Mutations in a nanobody directed at a CopG family DNA-binding protein

The binder covered a largely helical surface of a CopG family DNA-binding protein from an unclassified Bosea, where exposed aromatic and aliphatic side chains lay beside acidic ones. The binder was a 113-residue nanobody (VHH), numbered sequentially along its chain rather than by an antibody scheme.

Target (possibly one domain of the protein): MSNGYVALVHKPQAGSTWGITFPDLPGCVSSGANFEEAAFGAVEALAGHVAAIQADGDPVPRARSFFELSEDAAFLAELDEDASPMMVALIPIAAPKERINIMIDRGVLRRVDQAARAEGISRSAFLERAAAAVIVE

Starting binder: DVQLQASGGGSVQAGGSLRLSCVASQNIERFRRAGWYRQVPGSQRERVALIYRSFPSYAGSVEGRFTISRDNAKNSIYLQMNNLKPEDSAVYYCRAARKEEYWGQGTQVTVSS

Modelled complex:
């Protein structure tokens, strides 16, 4: 999991707002009336965008370094139009939960509940973690 | 029309150091991107070091050994090359760019074992 992504800051033009885009995450954007608002929004937008990708079961795109991005013609064109690069930290958020109904062996369920209680977590949290541990990326 | 003059190349033994300079005929500050590239005969030119305004970045093969800098007051771009290896031997070209790009004529660096 990448710790952060390079973003591009776009100054307002002709009544527009500040914009922040992510070269490695098309569609992940933030805007604001001033730089601080757009920048704070970018942290939240990045976290939400990555969480949505993960909720869909898709791999999260790799964060390219500034040097790597400097081989990308679209990135360079943005820099030449005075977009400013910045790093935005990825602060993960939990994906939305979905309610499901399952049938499970009663003896297994008792062991699940015992283990969950020992760890101070819910039945659902225990089952989710166990399933995630078996699913290999 | 901008001209870039590269200099500072030469012959050095492995482990040695060289400092390349690139002087522009006009105000270099207007070029947001600058860099050094190198080329061995028969190969494509490769990126060695880039500087965007004051933010440097490097190819993995030279990181920790080379340092790029620019001095807008002197219209110059520099490459300090330390701990040189035979595989660093090449013609080094400076570049300055913003929408348009300009290249220096190159300066030969030869590192002997």
């Amino acid at each position: 999991m990448s710790n952060g992504y390079v973003a591009l800051v776009h100054k307002p033009q002709a009544g527009s707002t500040w914009g922040i885009t992510f070269p490695d995450l098309p569609g992940c954007v933030s805007s604001g009336a001033n730089f601080e608002e757009a920048a704070f929004g970018a942290v939240e937008a990045l976290a939400g965008h990555v969480a949505a990708i993960q909720a869909d079961g898709d791999p999260v795109p790799r964060a390219r370094s500034f040097f790597e991005l400097s081989e990308d013609a679209a990135f360079l064109a943005e820099l030449d139009e005075d977009a400013s690069p910045m790093m935005v930290a990825l602060i993960p958020i939990a994906a939305p939960k979905e309610r499901i109904n399952i049938m499970i062996d009663r003896g297994v369920l008792r062991r699940v509940d015992q283990a969950a209680r020992a760890e101070g977590i819910s039945r659902s949290a225990f089952l989710e973690r166990a399933a995630a541990a078996v699913i290999v990326e | 029309d901008v001209q870039l003059q590269a200099s500072g190349g030469g012959s050095v033994q492995a482990g040695g150091s060289l400092r390349l300079s690139c002087v522009a005929s006009q105000n270099i500050e207007r070029f947001r991107r600058a860099g050094w590239y190198r080329q061995v005969p028969g190969s494509q030119r490769e990126r060695v070091a880039l500087i965007y305004r004051s933010f440097p970045s490097y190819a993995g093969s030279v990181e920790g050994r080379f340092t790029i800098s620019r001095d807008n007051a002197k219209n110059s771009i520099y490459l300090q090359m330390n701990n040189l290896k035979p595989e660093d031997s090449a013609v080094y070209y400076c570049r300055a760019a913003r929408k348009e790009e300009y290249w220096g004529q190159g300066t030969q660096v030869t590192v002997s074992s």

On the target, the site ran from F66 to P85, with helical residues up to E81, then a loop containing D82 and A83, then a strand. All structures and binding effects were computed and would need confirmation by experiment. Each mutant was built on and compared with the template, the best design up to that point. Mutations always refer to the binder.

Mutant 1. R32K in CDR1 and K99N in CDR3 replaced residues that formed salt bridges with the target's D82 and E81, respectively; K99 also touched D80. With both present, the binder's hold on the target was predicted to loosen. No reliable binding geometry emerged, so the contacts offered no explanation.

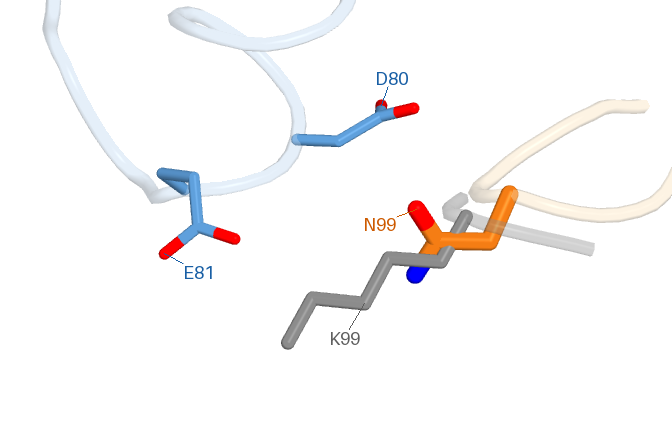
K99N beside target D80 and E81, with the old side chain gray, the new one orange and target residues blue. Each close-up shows one of several predicted models, with close polar atoms joined by dashes; only those that persist from model to model count as bonds in the text.

Mutant 2. Y52N, S57D and Y58F altered CDR2. Y52 had rested against the target's F66, L79 and P85 and hydrogen-bonded to the A83 backbone, while S57 touched F67 and Y58 grazed it. With these introduced, predicted affinity fell. The binder could not be placed with confidence. Small polar or charged side chains may have suited this hydrophobic patch poorly.

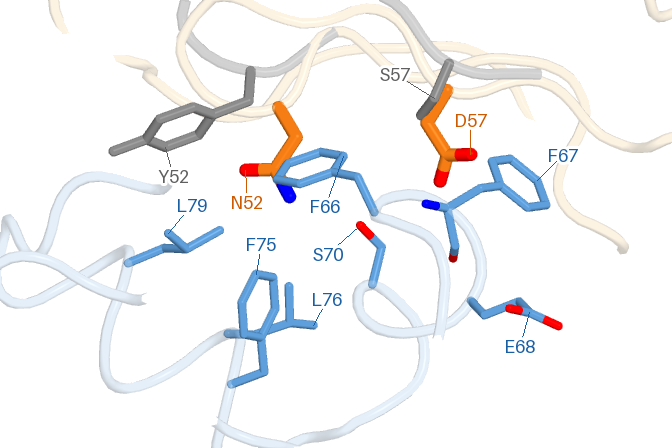
Y52N and S57D laid onto the template's pose, near target F66, F67, L76 and L79.

Mutant 3. R32H and R33H replaced the CDR1 arginines that paired with the target's D82 and D80, respectively; R33 also lay against L76. The mutant was predicted to bind less strongly than the template, and its position on the target was uncertain. Histidine, being shorter and mostly uncharged, probably could not reproduce those salt bridges.

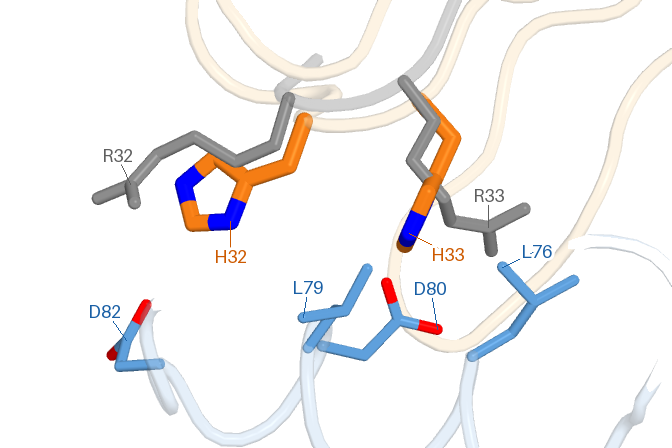
R32H and R33H with target L76, L79, D80 and D82.

Mutant 4. R33K, A59N and K99R changed the binder's contacts with target L76 and D80 (R33), F67 (A59), and D80 and E81 (K99). Together they weakened the computed affinity. No dependable complex was obtained. Both basic positions had kept their charge, so preserving charge was apparently not enough, although A59N could also have been responsible.

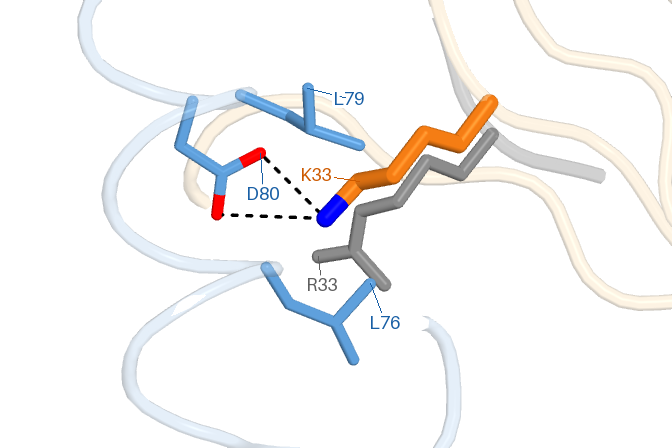
R33K with target L76, L79 and D80.

Mutant 5. Y58P replaced a marginal contact with the target's F67, and R98L removed a CDR3 arginine that hydrogen-bonded to the D80 backbone and paired with D82. With both present, the binder's predicted hold stayed about the same, and the template was retained. P58 remained peripheral, and L98 touched D80 without either polar interaction. The binder's R53 now paired with D82 and its S57 hydrogen-bonded to the F67 backbone in place of a packing contact, which may have compensated.

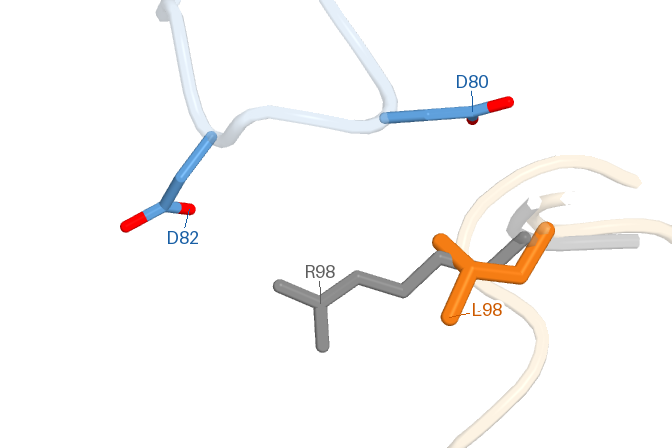
R98L with target D80 and D82.

Mutant 6. R53S and S57T changed two CDR2 residues, of which R53 had no consistent contact and S57 touched the target's F67. With these introduced, predicted affinity rose, and the mutant became the template. T57 lay against both F66 and F67 and hydrogen-bonded to the F67 backbone, while S53 made no lasting contact. The binder's R32 gained hydrogen bonds to the L79 and A83 backbones, as its Y52 lost A83 and P85. Threonine plausibly helped by adding a methyl group beside the aromatic rings while keeping a hydroxyl, though its effect was not isolated.

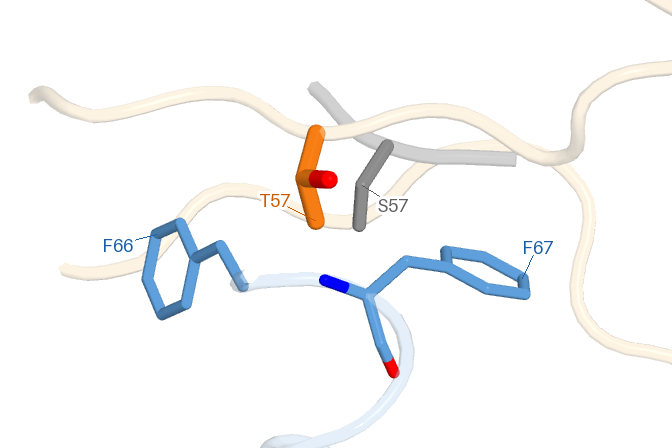
S57T with target F66 and F67.

Mutant 7. R32V, A59D and K99H were combined. R32 had paired with the target's D82 and hydrogen-bonded to L79, A83 and S84; A59 had touched F67; and K99 had engaged D80 and E81. The mutant was predicted to bind far more strongly than the template and replaced it. V32 rested against L79, D59 still touched F67, and H99 kept the contact and main-chain hydrogen bond with D80. The salt bridges from positions 32 and 99 were gone. A compact hydrophobic residue beside L79 may have been worth more than exposed ion pairs, but no single mutation could be credited.

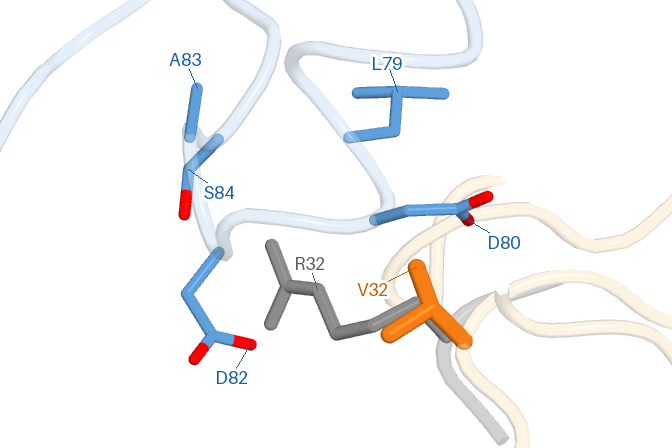
R32V with target L79, D80, D82, A83 and S84.

Mutant 8. L50M changed a CDR2 leucine that lay against the target's F67, and R98K changed the arginine that held D80 and D82. The pair greatly weakened the computed affinity. M50 had no stable contact, and K98 kept the D82 salt bridge but lost the hydrogen bond to the D80 backbone. The binder's framework R47 and its T57 also lost their hydrogen bonds to the F67 backbone. New contacts from V32 and H99 to D80 apparently did not offset the loosening around F67.

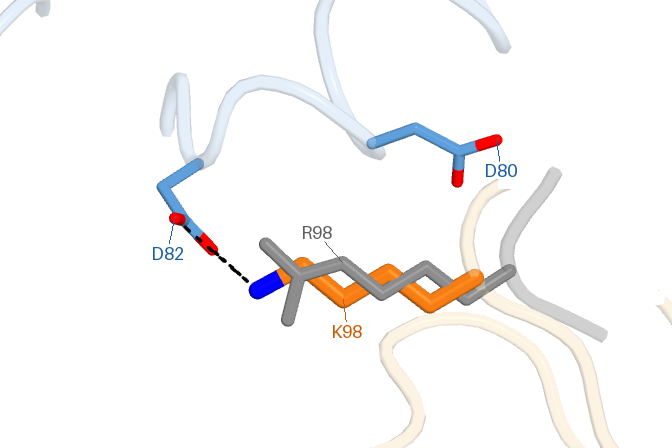
R98K with target D80 and D82.

Mutant 9. L50M was paired with D59M, replacing two residues that both touched the target's F67. With these present, the binder's hold was predicted to loosen greatly. Neither methionine engaged the target consistently, although H99 gained a hydrogen bond to the D80 backbone. L50M was common to this mutant and the previous one, suggesting that flexible methionine fitted less well than branched leucine, but it was never tested alone.

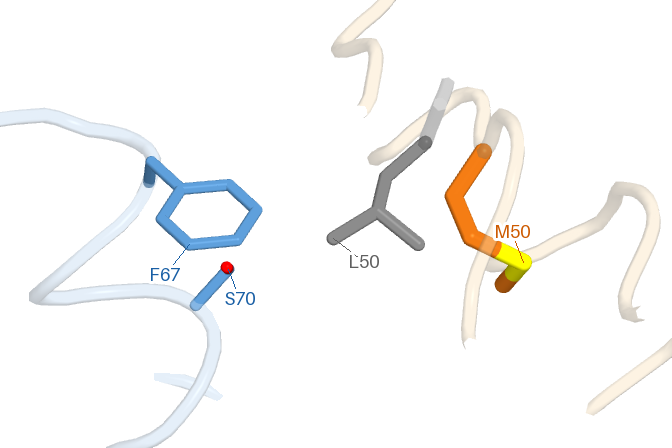
L50M with target F67 and S70.

Mutant 10. V32F enlarged the residue beside the target's L79, and Y52D replaced a ring that now contacted F66, S70, L76 and L79. With these introduced, predicted affinity fell sharply. The model did not settle on a binding mode. Phenylalanine may have crowded L79, and aspartate would have put a charge against hydrophobic side chains.

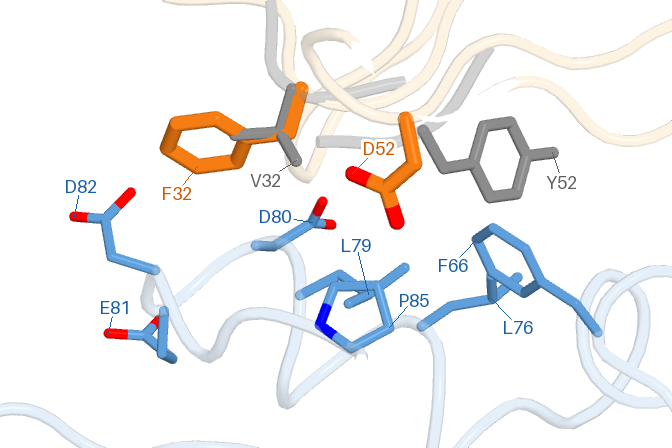
Y52D and V32F laid onto the template's pose, near target F66, L76, L79 and D80.

Mutant 11. L50N, Y52L and H99D altered residues touching the target's F67 (L50), its F66, S70, L76 and L79 (Y52), and its D80 (H99). The mutant was predicted to bind far less strongly than the template. L52 kept all of the tyrosine's partners except L76. N50 disengaged, D59 lost F67, and T57 lost its hydrogen bond. D99 retained the main-chain hydrogen bond but brought a negative charge close to the target's D80 and E81. That repulsion and the poorer cover of F67 were the likely costs.

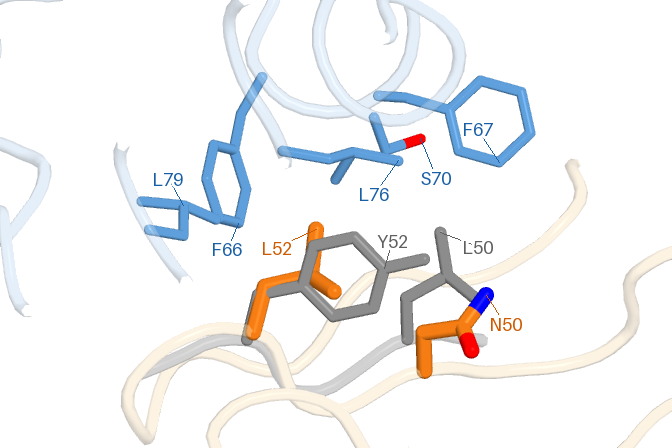
Y52L and L50N with target F66, F67, S70, L76 and L79.

Mutant 12. Y52G removed the side chain lying across the target's F66, S70, L76 and L79, and Y58N changed a residue that only brushed F67. These mutations greatly weakened the computed affinity, and no trustworthy placement was found. Since position 58 had tolerated proline in mutant 5, the gap left by glycine was the more probable cause.

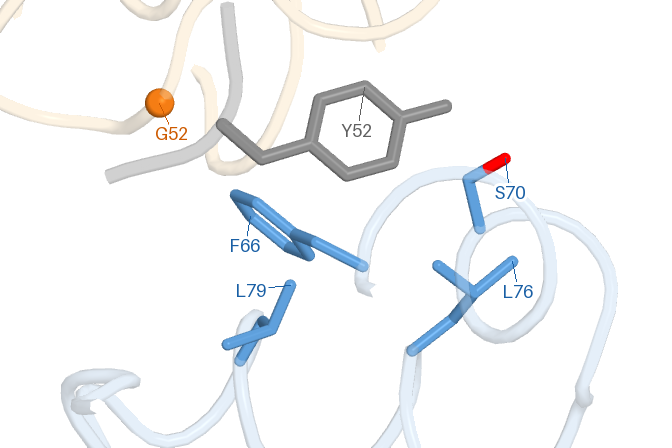
Y52G laid onto the template's pose, near target F66, S70, L76 and L79.

Mutant 13. F55L changed a CDR2 ring that touched the target's F66 and P85, and R98Y replaced the binder's link to D80 and D82. With both present, the predicted hold loosened greatly. The geometry of the complex was unresolved. A bulky, neutral tyrosine may have fitted the acidic site poorly, particularly as R53, which had paired with D82 in mutant 5, was no longer present.

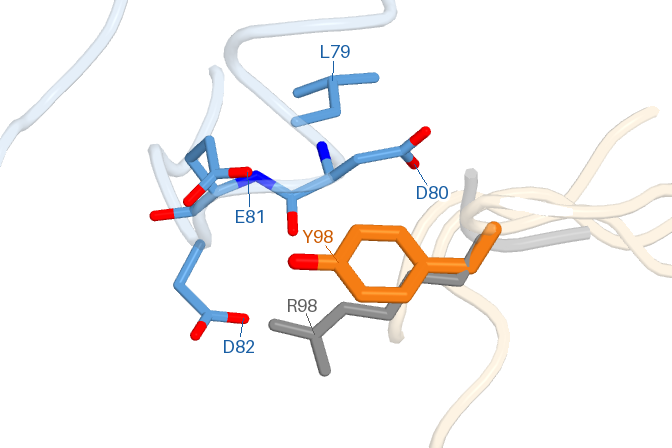
R98Y laid onto the template's pose, near target L79, D80, E81 and D82.

Mutant 14. R33F replaced the arginine that lay along the target's L76 and paired with D80, and D59P changed a contact with F67. With these introduced, predicted affinity dropped steeply, and the binder's placement was unreliable. Phenylalanine could not form the salt bridge, and proline may have strained the backbone. Like mutants 3 and 4, this suggested a preference for arginine at position 33, though each carried other changes.

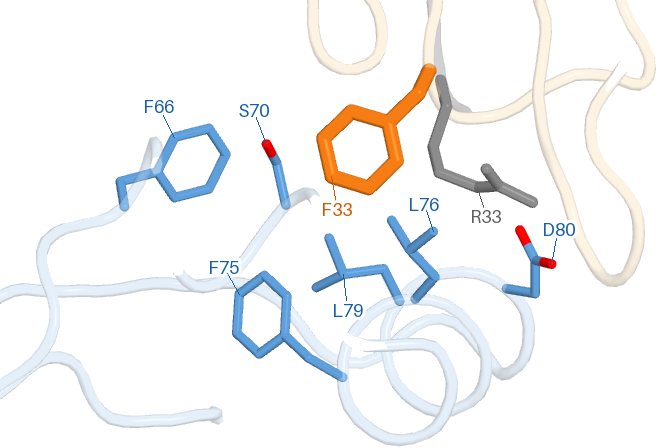
R33F with target F66, L76, L79 and D80.

Mutant 15. V32F, S53V and T57L enlarged three residues. V32 had touched the target's L79, S53 had skimmed L79, A83 and P85, and T57 had met F66 and F67 with a hydrogen bond to the latter's backbone. The mutant was predicted to bind far less strongly than the template. No credible complex resulted. Crowding was a possible cause, as was the loss of the threonine hydroxyl.

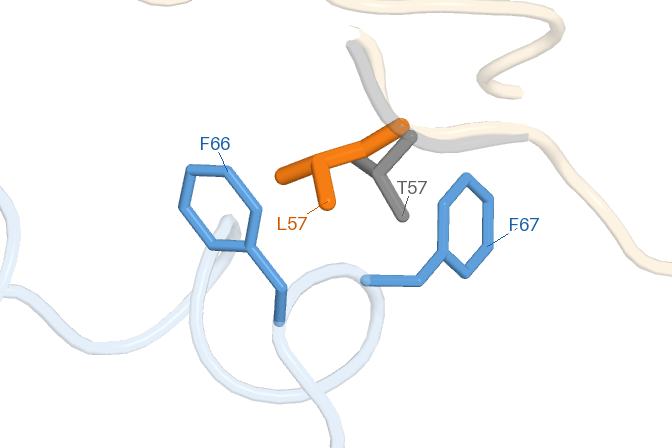
T57L laid onto the template's pose, near target F66 and F67.

Mutant 16. V32R restored the original arginine in place of the valine against the target's L79, and S53N changed the serine near L79, A83 and P85. The pair greatly weakened the computed affinity. R32 regained its salt bridge with D82, while N53 made no persistent contact. The binder's Y52 traded S70 and L76 for P85 and hydrogen bonds to the L79 and A83 backbones, and F55 lost P85. Because D59 and H99 were still present, this pointed to valine as a contributor in mutant 7, with S53N a confounding factor.

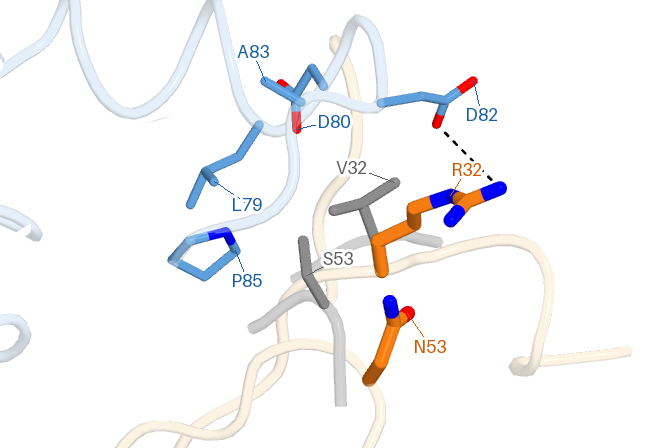
V32R and S53N with target L79, D80, D82, A83 and P85.

Mutant 17. Y52L and F55L replaced the CDR2 rings that touched the target's F66, S70, L76 and L79 (Y52) and its F66 and P85 (F55). With both present, the binder's hold was predicted to tighten, and the mutant became the template. L52 kept F66, S70 and L79, L55 kept F66, and L50 lost its contact with F67. The contacts alone did not explain the gain, though leucines may have fitted more comfortably around F66. The losses in mutants 11 and 13 therefore probably arose from the accompanying mutations.

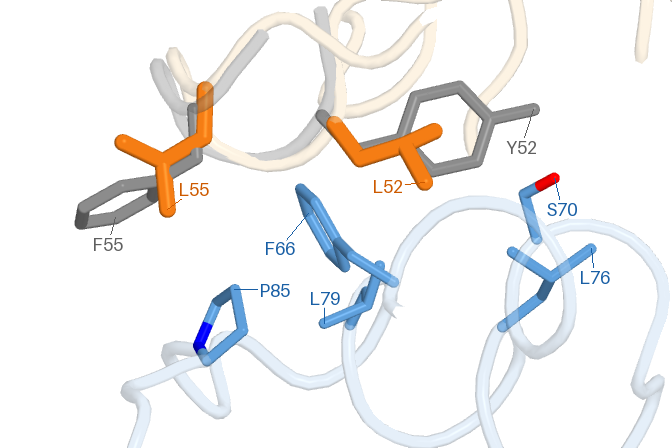
Y52L and F55L with target F66, S70, L76, L79 and P85.

Mutant 17 was the best design overall, carrying R32V, Y52L, R53S, F55L, S57T, A59D and K99H. It was predicted to bind far more strongly than the starting nanobody, and its interface was modelled with confidence.

Final binder: DVQLQASGGGSVQAGGSLRLSCVASQNIERFVRAGWYRQVPGSQRERVALILSSLPTYDGSVEGRFTISRDNAKNSIYLQMNNLKPEDSAVYYCRAARHEEYWGQGTQVTVSS

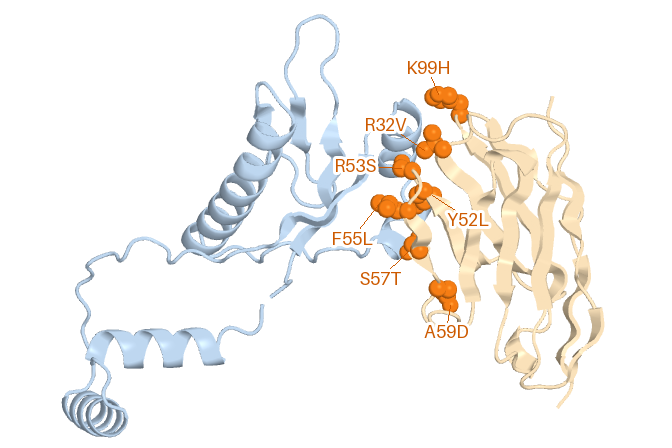
The final complex, with the target pale blue, the binder pale orange and side chains that differ from the start shown as orange spheres.

Overall, the predictions favored moderately sized hydrophobic side chains over the target's F66, F67 and L79: valine at binder position 32, leucines at 52 and 55, and threonine at 57, which also hydrogen-bonded to the F67 backbone. A small S53 sat against P85, and D59 touched F67. Leucine remained preferable at 50, although its direct contact was absent from the final model. Around this patch, the predictions favored arginines at 33, 47 and 98, paired with the target's D80, E71 and D82, respectively. R47 was never varied, and R98 was replaced without loss only when R53 took over D82. H99 met D80 without needing a salt bridge.

The changes to avoid, all inferred from combined mutations, were a large residue at 32, glycine or a small polar residue at 52, methionine or asparagine at 50, replacement of R33, and a negative charge at 99 beside the target's D80 and E81.